The target is a molybdopterin biosynthesis enzyme: MKFRIACIVLSDRAAAGEREDACLPIFRARLEPIYEIVRALVIPDEPAALQAELIDLADAERVDCILTSGGTGLAPRDRTPQATAAILDYEVPGIAEAIRAAALPRVRTAMLSRALAGVRHRTLIVNLPGSPRAVAESLDVFLPTLPHALELLSERPTDHA

The starting binder is a nanobody, numbered sequentially along its chain: ELQLVESGGGLVQAGGSLTVSCAASGFDFSSSIMGWSRQAPGKERELVAAILSNGITVYADTVKGRFTISRDNAKNTLYLQMNSLKPEDTAMYYCAKREETEYISYYYWGQGTQVTVSG

The two are predicted to dock like this:
């Protein structure tokens, strides 16, 4: 069975239908060959709305991984990391560190990203940047390790007799 | 015929308390994610609280610790208990139901009930 992933794009304009979202197609193209995408949504830039979706996906739907896009900078309305952190059991700081480190040579302002990653129950949640290019580059960084991370979180035996 | 009918708004002094309620009909209330949004004049609408079908609640930072969302599934009624009210809480308060069409998630809102907090 494929691991189950959900994708959430935070964008006021896309949620209002005023702009077509370019990030969800990238998630689908990169993830669907290997994973089952069980939910792919655009929501407004609202922390409480994000938390409701994250908790529903982790607790009720019990997805293996949630990827978010948007809301990770320094603006007052950029609240995705705080909203995410508040519902995590623990953080996995190396994922966001690797994403920032890979971006830094080309995009110095990557150091201003407050994106994080962590675990709620058995669900890995990873914050990604909001632009389509940044999403694709971030996926290049951590997707090679994602199958192993999800295996560890599944509590399924990896040692077969 | 989805309907969300808010009531209980009014004028209250700063530091006071108020409960607003929402009568819901036309959908399976107990299985729905419900919430409260507010909008002050000249401000953007803000989802301040949500309650999931399993009873888990989330709050905006601006109201956390002061507001409590709850639901009564037997009466199809949603509540918002607002304590330690501040003038900044003055807004129209809307009962909200989480909706999903295609790949967009949003909240459908009622007509609202006015809450005014005087200093």
């Amino acid at each position: 069975m494929k691991f189950r992933i959900a994708c959430i794009v935070l964008s006021d304009r896309a949620a209002a239908g005023e702009r077509e979202d370019a990030c969800l197609p990238i998630f689908r193209a990169r993830l669907e060959p290997i994973y089952e995408i069980v939910r792919a949504l655009v929501i407004p830039d609202e922390p409480a709305a994000l938390q409701a979706e994250l908790i529903d996906l982790a607790d009720a739907e019990r997805v293996d991984c949630i990827l978010t896009s948007g809301g990770t900078g320094l603006a007052p309305r950029d609240r995705t990391p705080q909203a995410t952190a508040a519902i995590l059991d623990y953080e996995v700081p190396g994922i966001a560190e690797a994403i920032r480190a890979a971006a830094l040579p080309r995009v110095r302002t990557a150091m201003l990203s407050r994106a994080l990653a962590g675990v709620r129950h058995r669900t890995l949640i990873v914050n990604l940047p909001g632009s389509p290019r940044a999403v694709a580059e971030s996926l290049d960084v951590f997707l090679p390790t994602l199958p192993h991370a999800l295996e560890l979180l599944s509590e399924r035996p990896t040692d077969h007799a | 015929e989805l309907q969300l009918v808010e009531s209980g708004g009014g004028l209250v002094q700063a530091g006071g308390s108020l409960t607003v309620s929402c009568a819901a009909s036309g959908f399976d209330f107990s299985s729905s994610i419900m919430g409260w949004s507010r909008q002050a004049p000249g401000k953007e609408r803000e989802l301040v609280a949500a309650i999931l079908s399993n009873g888990i609640t989330v709050y905006a930072d601006t109201v956390k610790g002061r507001f409590t969302i709850s639901r009564d599934n037997a009466k199809n009624t949603l509540y918002l208990q607002m304590n330690s009210l501040k003038p900044e809480d003055t807004a129209m308060y809307y009962c909200a139901k989480r909706e999903e069409t295609e790949y967009i998630s949003y909240y459908y809102w009622g007509q609202g009930t006015q809450v005014t907090v005087s200093g």

All structures and effects described here come from comparing predicted complexes, and none is measured.

The first mutant combines V58H in the binder's CDR2 with S105N in CDR3. V58 rests on target helix residues A48 and Q51, while S105 touches target L41, pairs backbone to backbone with V42 and hydrogen-bonds to E53. The predicted effect is strongly negative, and the starting design remains the running best. The mutant cannot be placed reliably on the target. One or both larger side chains may not fit, but there are no contacts to confirm this.

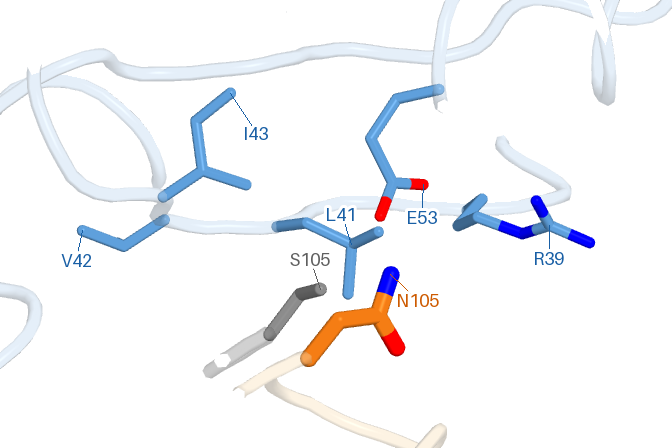
S105N, overlaid on the earlier pose, with the old side chain gray, the new one orange and target L41, V42, I43 and E53 blue. In every panel, a dashed line is a polar contact in that particular model; only those that persist from model to model count as bonds in the text.

E100Q and Y103S both alter CDR3, where E100 lies against target L41 and Y103 shares a main-chain hydrogen bond with target V42. The pair is computed to be highly favorable and becomes the running best. Q100 and S103 preserve those contacts, and binder R98 gains a salt bridge to target D56. Shedding a bulky ring may help the loop settle along the target strand, and removing a negative charge may free R98, though the two contributions are not separated.

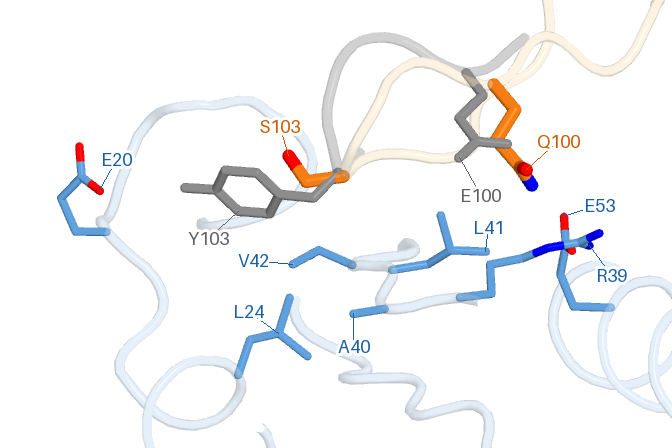
E100Q and Y103S beside target L24, R39, L41, V42 and E53.

N54D changes a CDR2 residue that grazes target D59, and S103Y restores tyrosine where serine pairs with target V42. The calculation strongly disfavors this mutant. Y103 keeps the backbone bond, while D54 has no lasting contact. Repulsion between the new aspartate and target D59 is a plausible cause, as is the return of the ring.

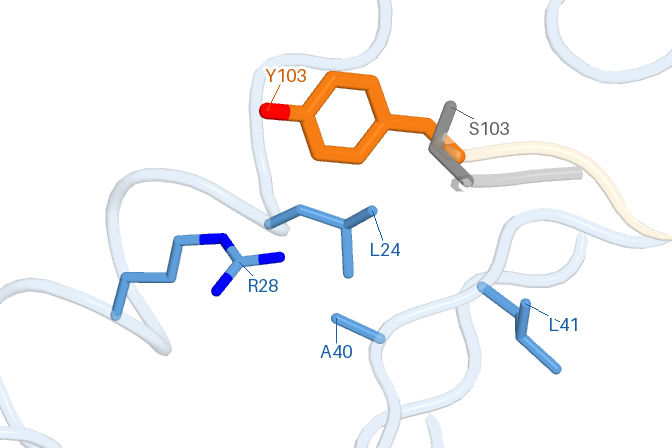
S103Y near target L24, R28, A40 and L41.

S105N is next paired with Y107R. In the running best, S105 bonds to target V42 and E53, and Y107 lightly touches target A49 and A52. The result is predicted to be severely deleterious. N105 loses both bonds and leans on target I43, and R107 finds no steady partner. Although binder V58 gains contact with target A52, binder Q100 and S103 let go of the target strand. This suggests that asparagine is too large to let the backbones stay together.

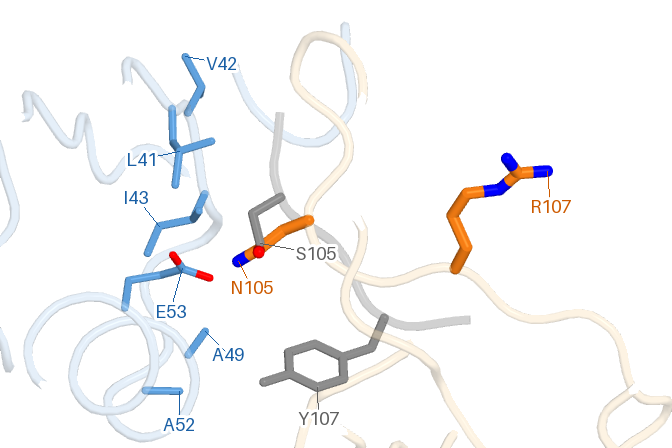
S105N and Y107R with target V42, I43, A49, A52 and E53.

V58S and Y107V shrink the valine resting on target A48 and Q51 and the tyrosine brushing target A49 and A52. Together they are computed to be very unfavorable. S58 hydrogen-bonds to the backbone of target A48 and still meets Q51, but V107 makes no stable contact, and binder positions 100, 103 and 105 lose their hold on target L41 and V42. Like arginine before it, valine at 107 accompanies a loss of strand pairing, so the tyrosine may brace CDR3.

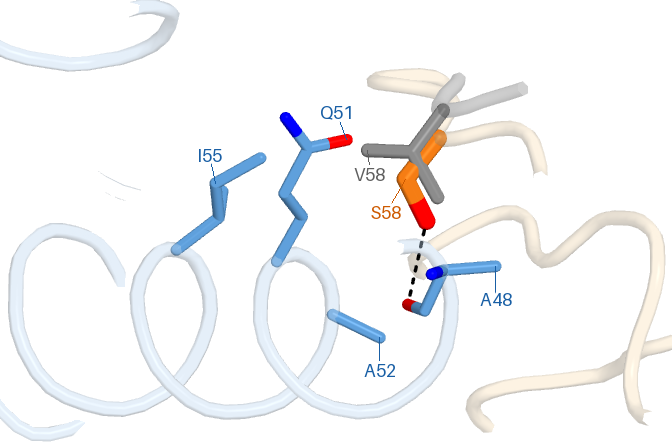
V58S facing target A48, Q51, A52 and I55.

Q100Y and S103Y put aromatic rings where glutamine touches target L41 and serine pairs with target V42. The predicted effect is negative. Y103 retains the backbone bond, whereas Y100 lies against target R39 instead of L41. Giving up the nonpolar leucine contact may cost something, and the ring at 103 may add to the penalty.

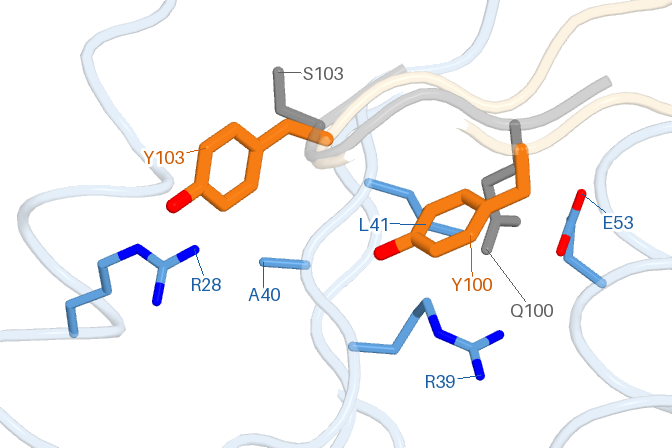
Q100Y and S103Y among target R28, R39, A40, L41 and E53.

V58Y enlarges the binder residue on target A48 and Q51, while I104G removes a side chain at a position that skims target A14, A15, L41 and V42. This combination is heavily disfavored by the calculation. No dependable binding arrangement emerges, so contacts cannot explain it. Tyrosine could crowd the target helix, and glycine could make CDR3 too flexible.

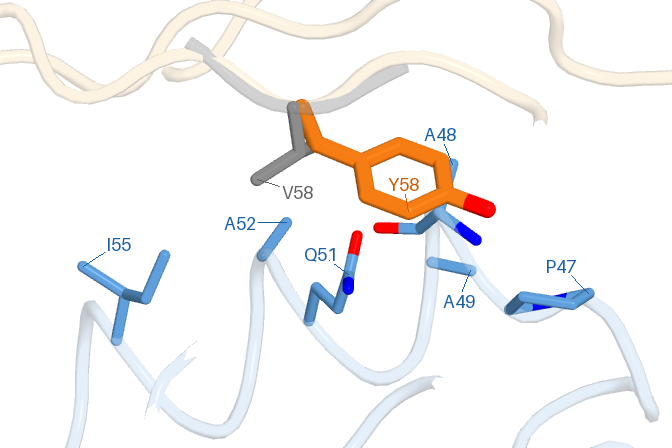
V58Y, superimposed on the earlier pose, with target A48, Q51, A52 and I55.

R98K and S105R change two polar CDR3 residues. Binder R98 forms salt bridges with target E53 and D56, close to the like-charged R39, and binder S105 bonds to target V42 and E53. A large negative effect is predicted. K98 keeps both bridges, but R105 has no steady contact, and binder Q100 and S103 lose theirs with the strand. The long arginine at 105 is the likelier cause, since asparagine there accompanies a similar disruption.

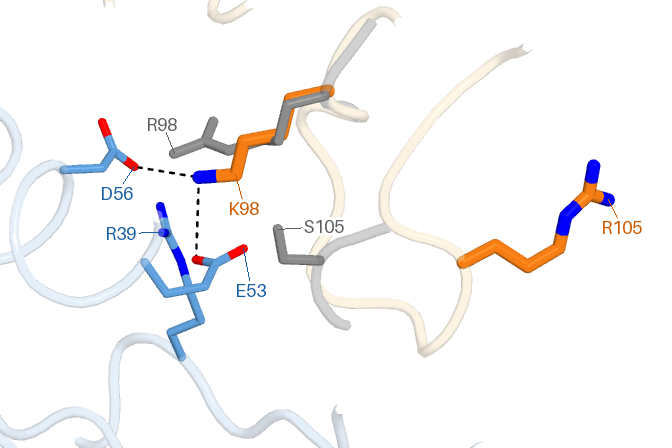
R98K and S105R, with the old binder laid onto the new pose, near target R39, E53 and D56.

Q100E and S103K introduce charges at the binder positions that contact target L41 and V42, respectively. The mutant is predicted to be neutral, and the running best keeps Q100 and S103. Both contacts survive, although binder R98 loses its bridge to target D56, which therefore seems dispensable. Because glutamate returns at 100 without net cost, the earlier gain probably owes more to removing Y103, unless lysine is compensating here.

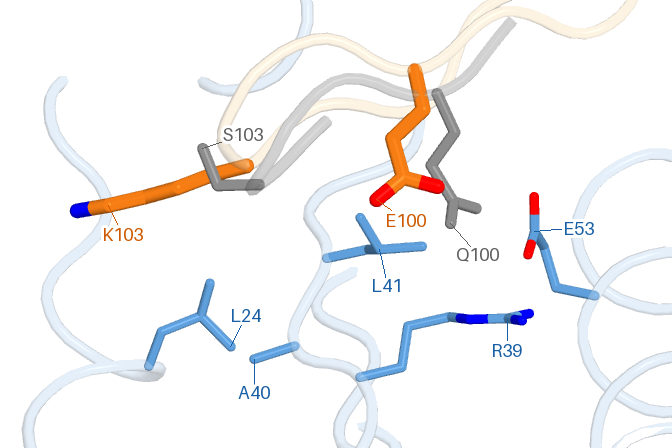
Q100E and S103K alongside target L24, R39, A40, L41 and E53.

I104R and S105A replace the isoleucine loosely touching target A14, A15, L41 and V42 and the serine bonded to target V42 and E53. The change is predicted to be beneficial, and both mutations join E100Q and Y103S in the running best. R104 lies against target A15 and hydrogen-bonds to its backbone. A105 keeps the main-chain bond to target V42 but has no hydroxyl for E53. Binder R98 now presses against target E53 and gives up its bridge to D56. The reach of R104 plausibly adds an anchor, while alanine seems small enough to preserve strand pairing.

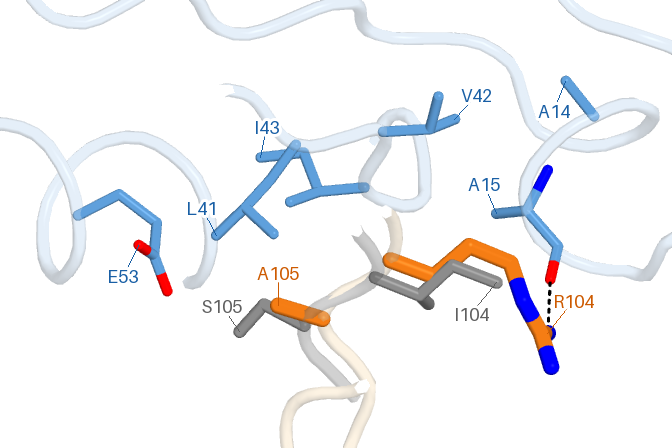
I104R and S105A with target A14, A15, L41, V42 and E53.

On this background, N54S and V58P alter the asparagine at the edge of target D59 and the valine on target A48 and Q51. The computed effect is neutral, so neither is retained. S54 has no persistent contact, and P58 touches target Q51 and A52. Proline, compact and nonpolar like valine, seems to trade one small helix contact for another.

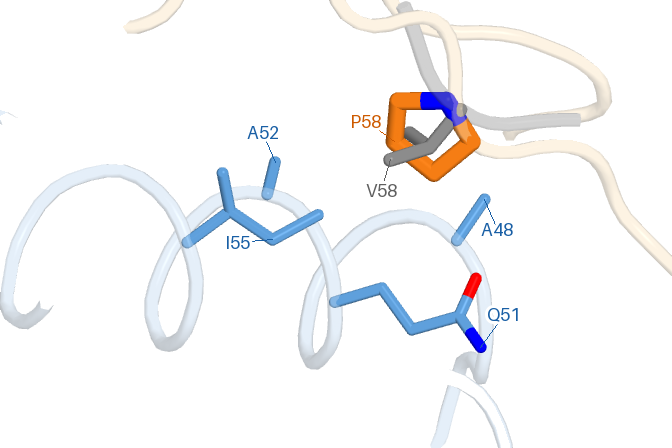
V58P against target A48, Q51, A52 and I55.

V58P is then combined with E102G. The valine sits on target A48 and Q51, and the CDR3 glutamate makes glancing contact with target A40 and L41. The calculation disfavors the pair. P58 again meets target Q51 and A52, while G102 has no steady partner. Binder S103 gains a hydrogen bond to the backbone of target A40, but binder R98 loses its close packing with target E53. Since proline is tolerated in the preceding mutant, loosening of CDR3 by glycine is the more likely explanation.

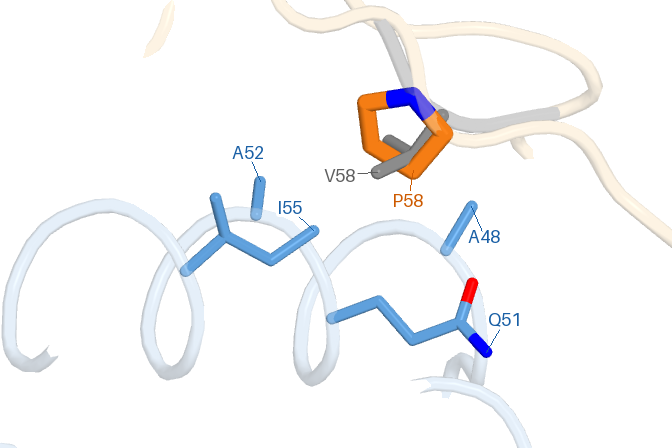
V58P and the neighboring target residues A48, Q51, A52 and I55.

V58F and S103Y place rings where valine lies on target A48 and Q51 and serine pairs with target V42. The predicted effect is sharply negative. F58 moves onto target I55, and Y103 keeps its backbone bond while leaning on target L24 and V42. The whole binder shifts: its E44 exchanges a salt bridge with target R77 for one with R79, its L47 reaches target A52 but loses the backbone bond to E46, and its I33 leaves target D56. As histidine and tyrosine already suggest, a ring at 58 may be too bulky for the helix face, though Y103 could share the responsibility.

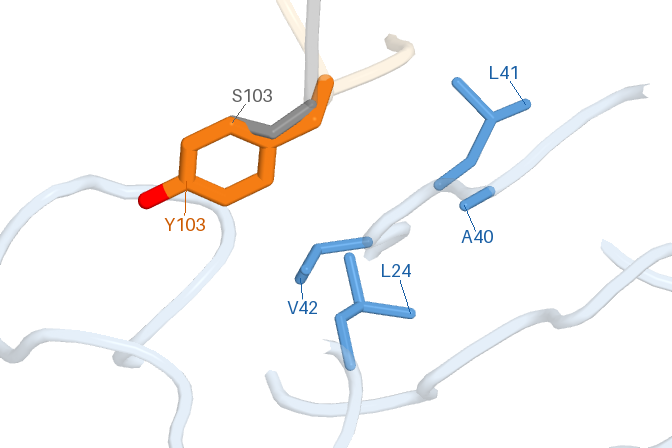
S103Y next to target L24, A40, L41 and V42.

Another mutant joins V58P, at the same contact with target A48 and Q51, to T101E in CDR3, where threonine just reaches target L41. It is computed to be unfavorable. P58 shifts to target Q51 and A52, and E101 makes no lasting contact. Binder L47 loses its backbone hydrogen bond to target E46, and binder R98 no longer packs against target E53. The added charge, or the loss of threonine's branched side chain, may disturb how the binder sits.

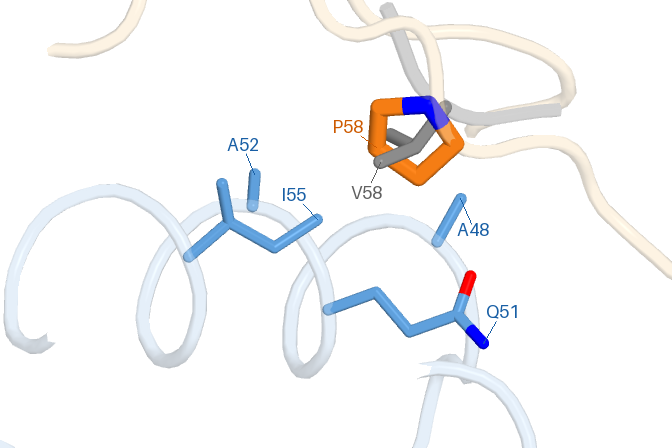
V58P beside target A48, Q51, A52 and I55.

T57A and V58P change adjacent CDR2 residues, a threonine with no lasting target contact and the valine on target A48 and Q51. The pair is predicted to be neutral and is not carried forward. A57 likewise finds no partner, and P58 rests on target Q51 and A52. This supports the view that proline is tolerated at 58, and that its unfavorable pairings reflect the accompanying CDR3 mutations.

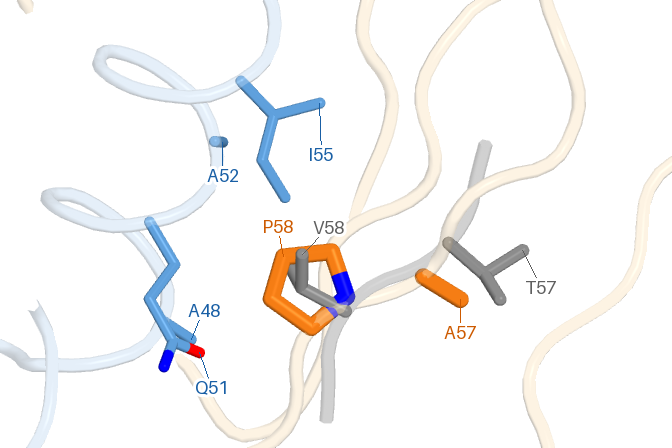
T57A and V58P with target A48, Q51, A52 and I55.

The best design overall, strongly favored over the start by the calculation, carries E100Q, Y103S, I104R and S105A: ELQLVESGGGLVQAGGSLTVSCAASGFDFSSSIMGWSRQAPGKERELVAAILSNGITVYADTVKGRFTISRDNAKNTLYLQMNSLKPEDTAMYYCAKREQTESRAYYYWGQGTQVTVSG

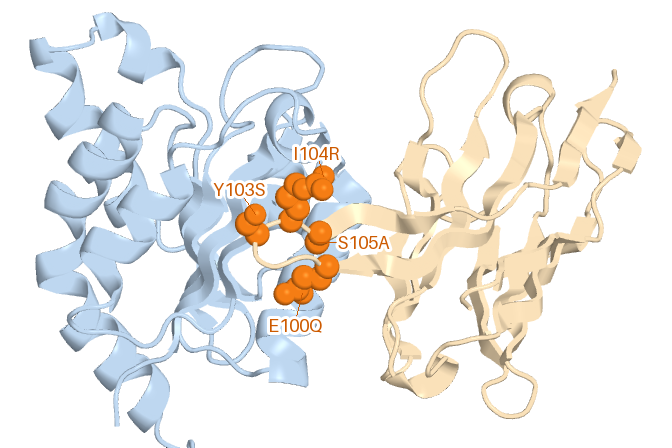
The final complex, with the target pale blue, the binder pale orange and the side chains changed by E100Q, Y103S, I104R and S105A as orange spheres.

The predictions favor a binder whose CDR3 pairs with the target strand, bonding to V42 through the main chain at positions 103 and 105. Position 105 appears to need a small residue, alanine or serine, rather than asparagine or arginine. Serine or lysine suits 103, whereas every mutant that restores tyrosine is disfavored. Glutamine or glutamate at 100 covers target L41, and arginine at 104, favored together with A105, reaches target A15. Binder R98 supplies a salt bridge to target E53.

Against the target helix, the predictions favor a compact nonpolar residue at 58, valine or proline, over serine or an aromatic ring. Binder I33, L52 and I56 also lie on this helix, while framework residues E44, L47 and D61 engage target R77, E46 and R79, respectively, though none of these is varied. Glycine at binder positions 102 or 104, acidic residues at 54 or 101 and replacement of Y107 seem best avoided, with the caution that each appears only alongside a second mutation.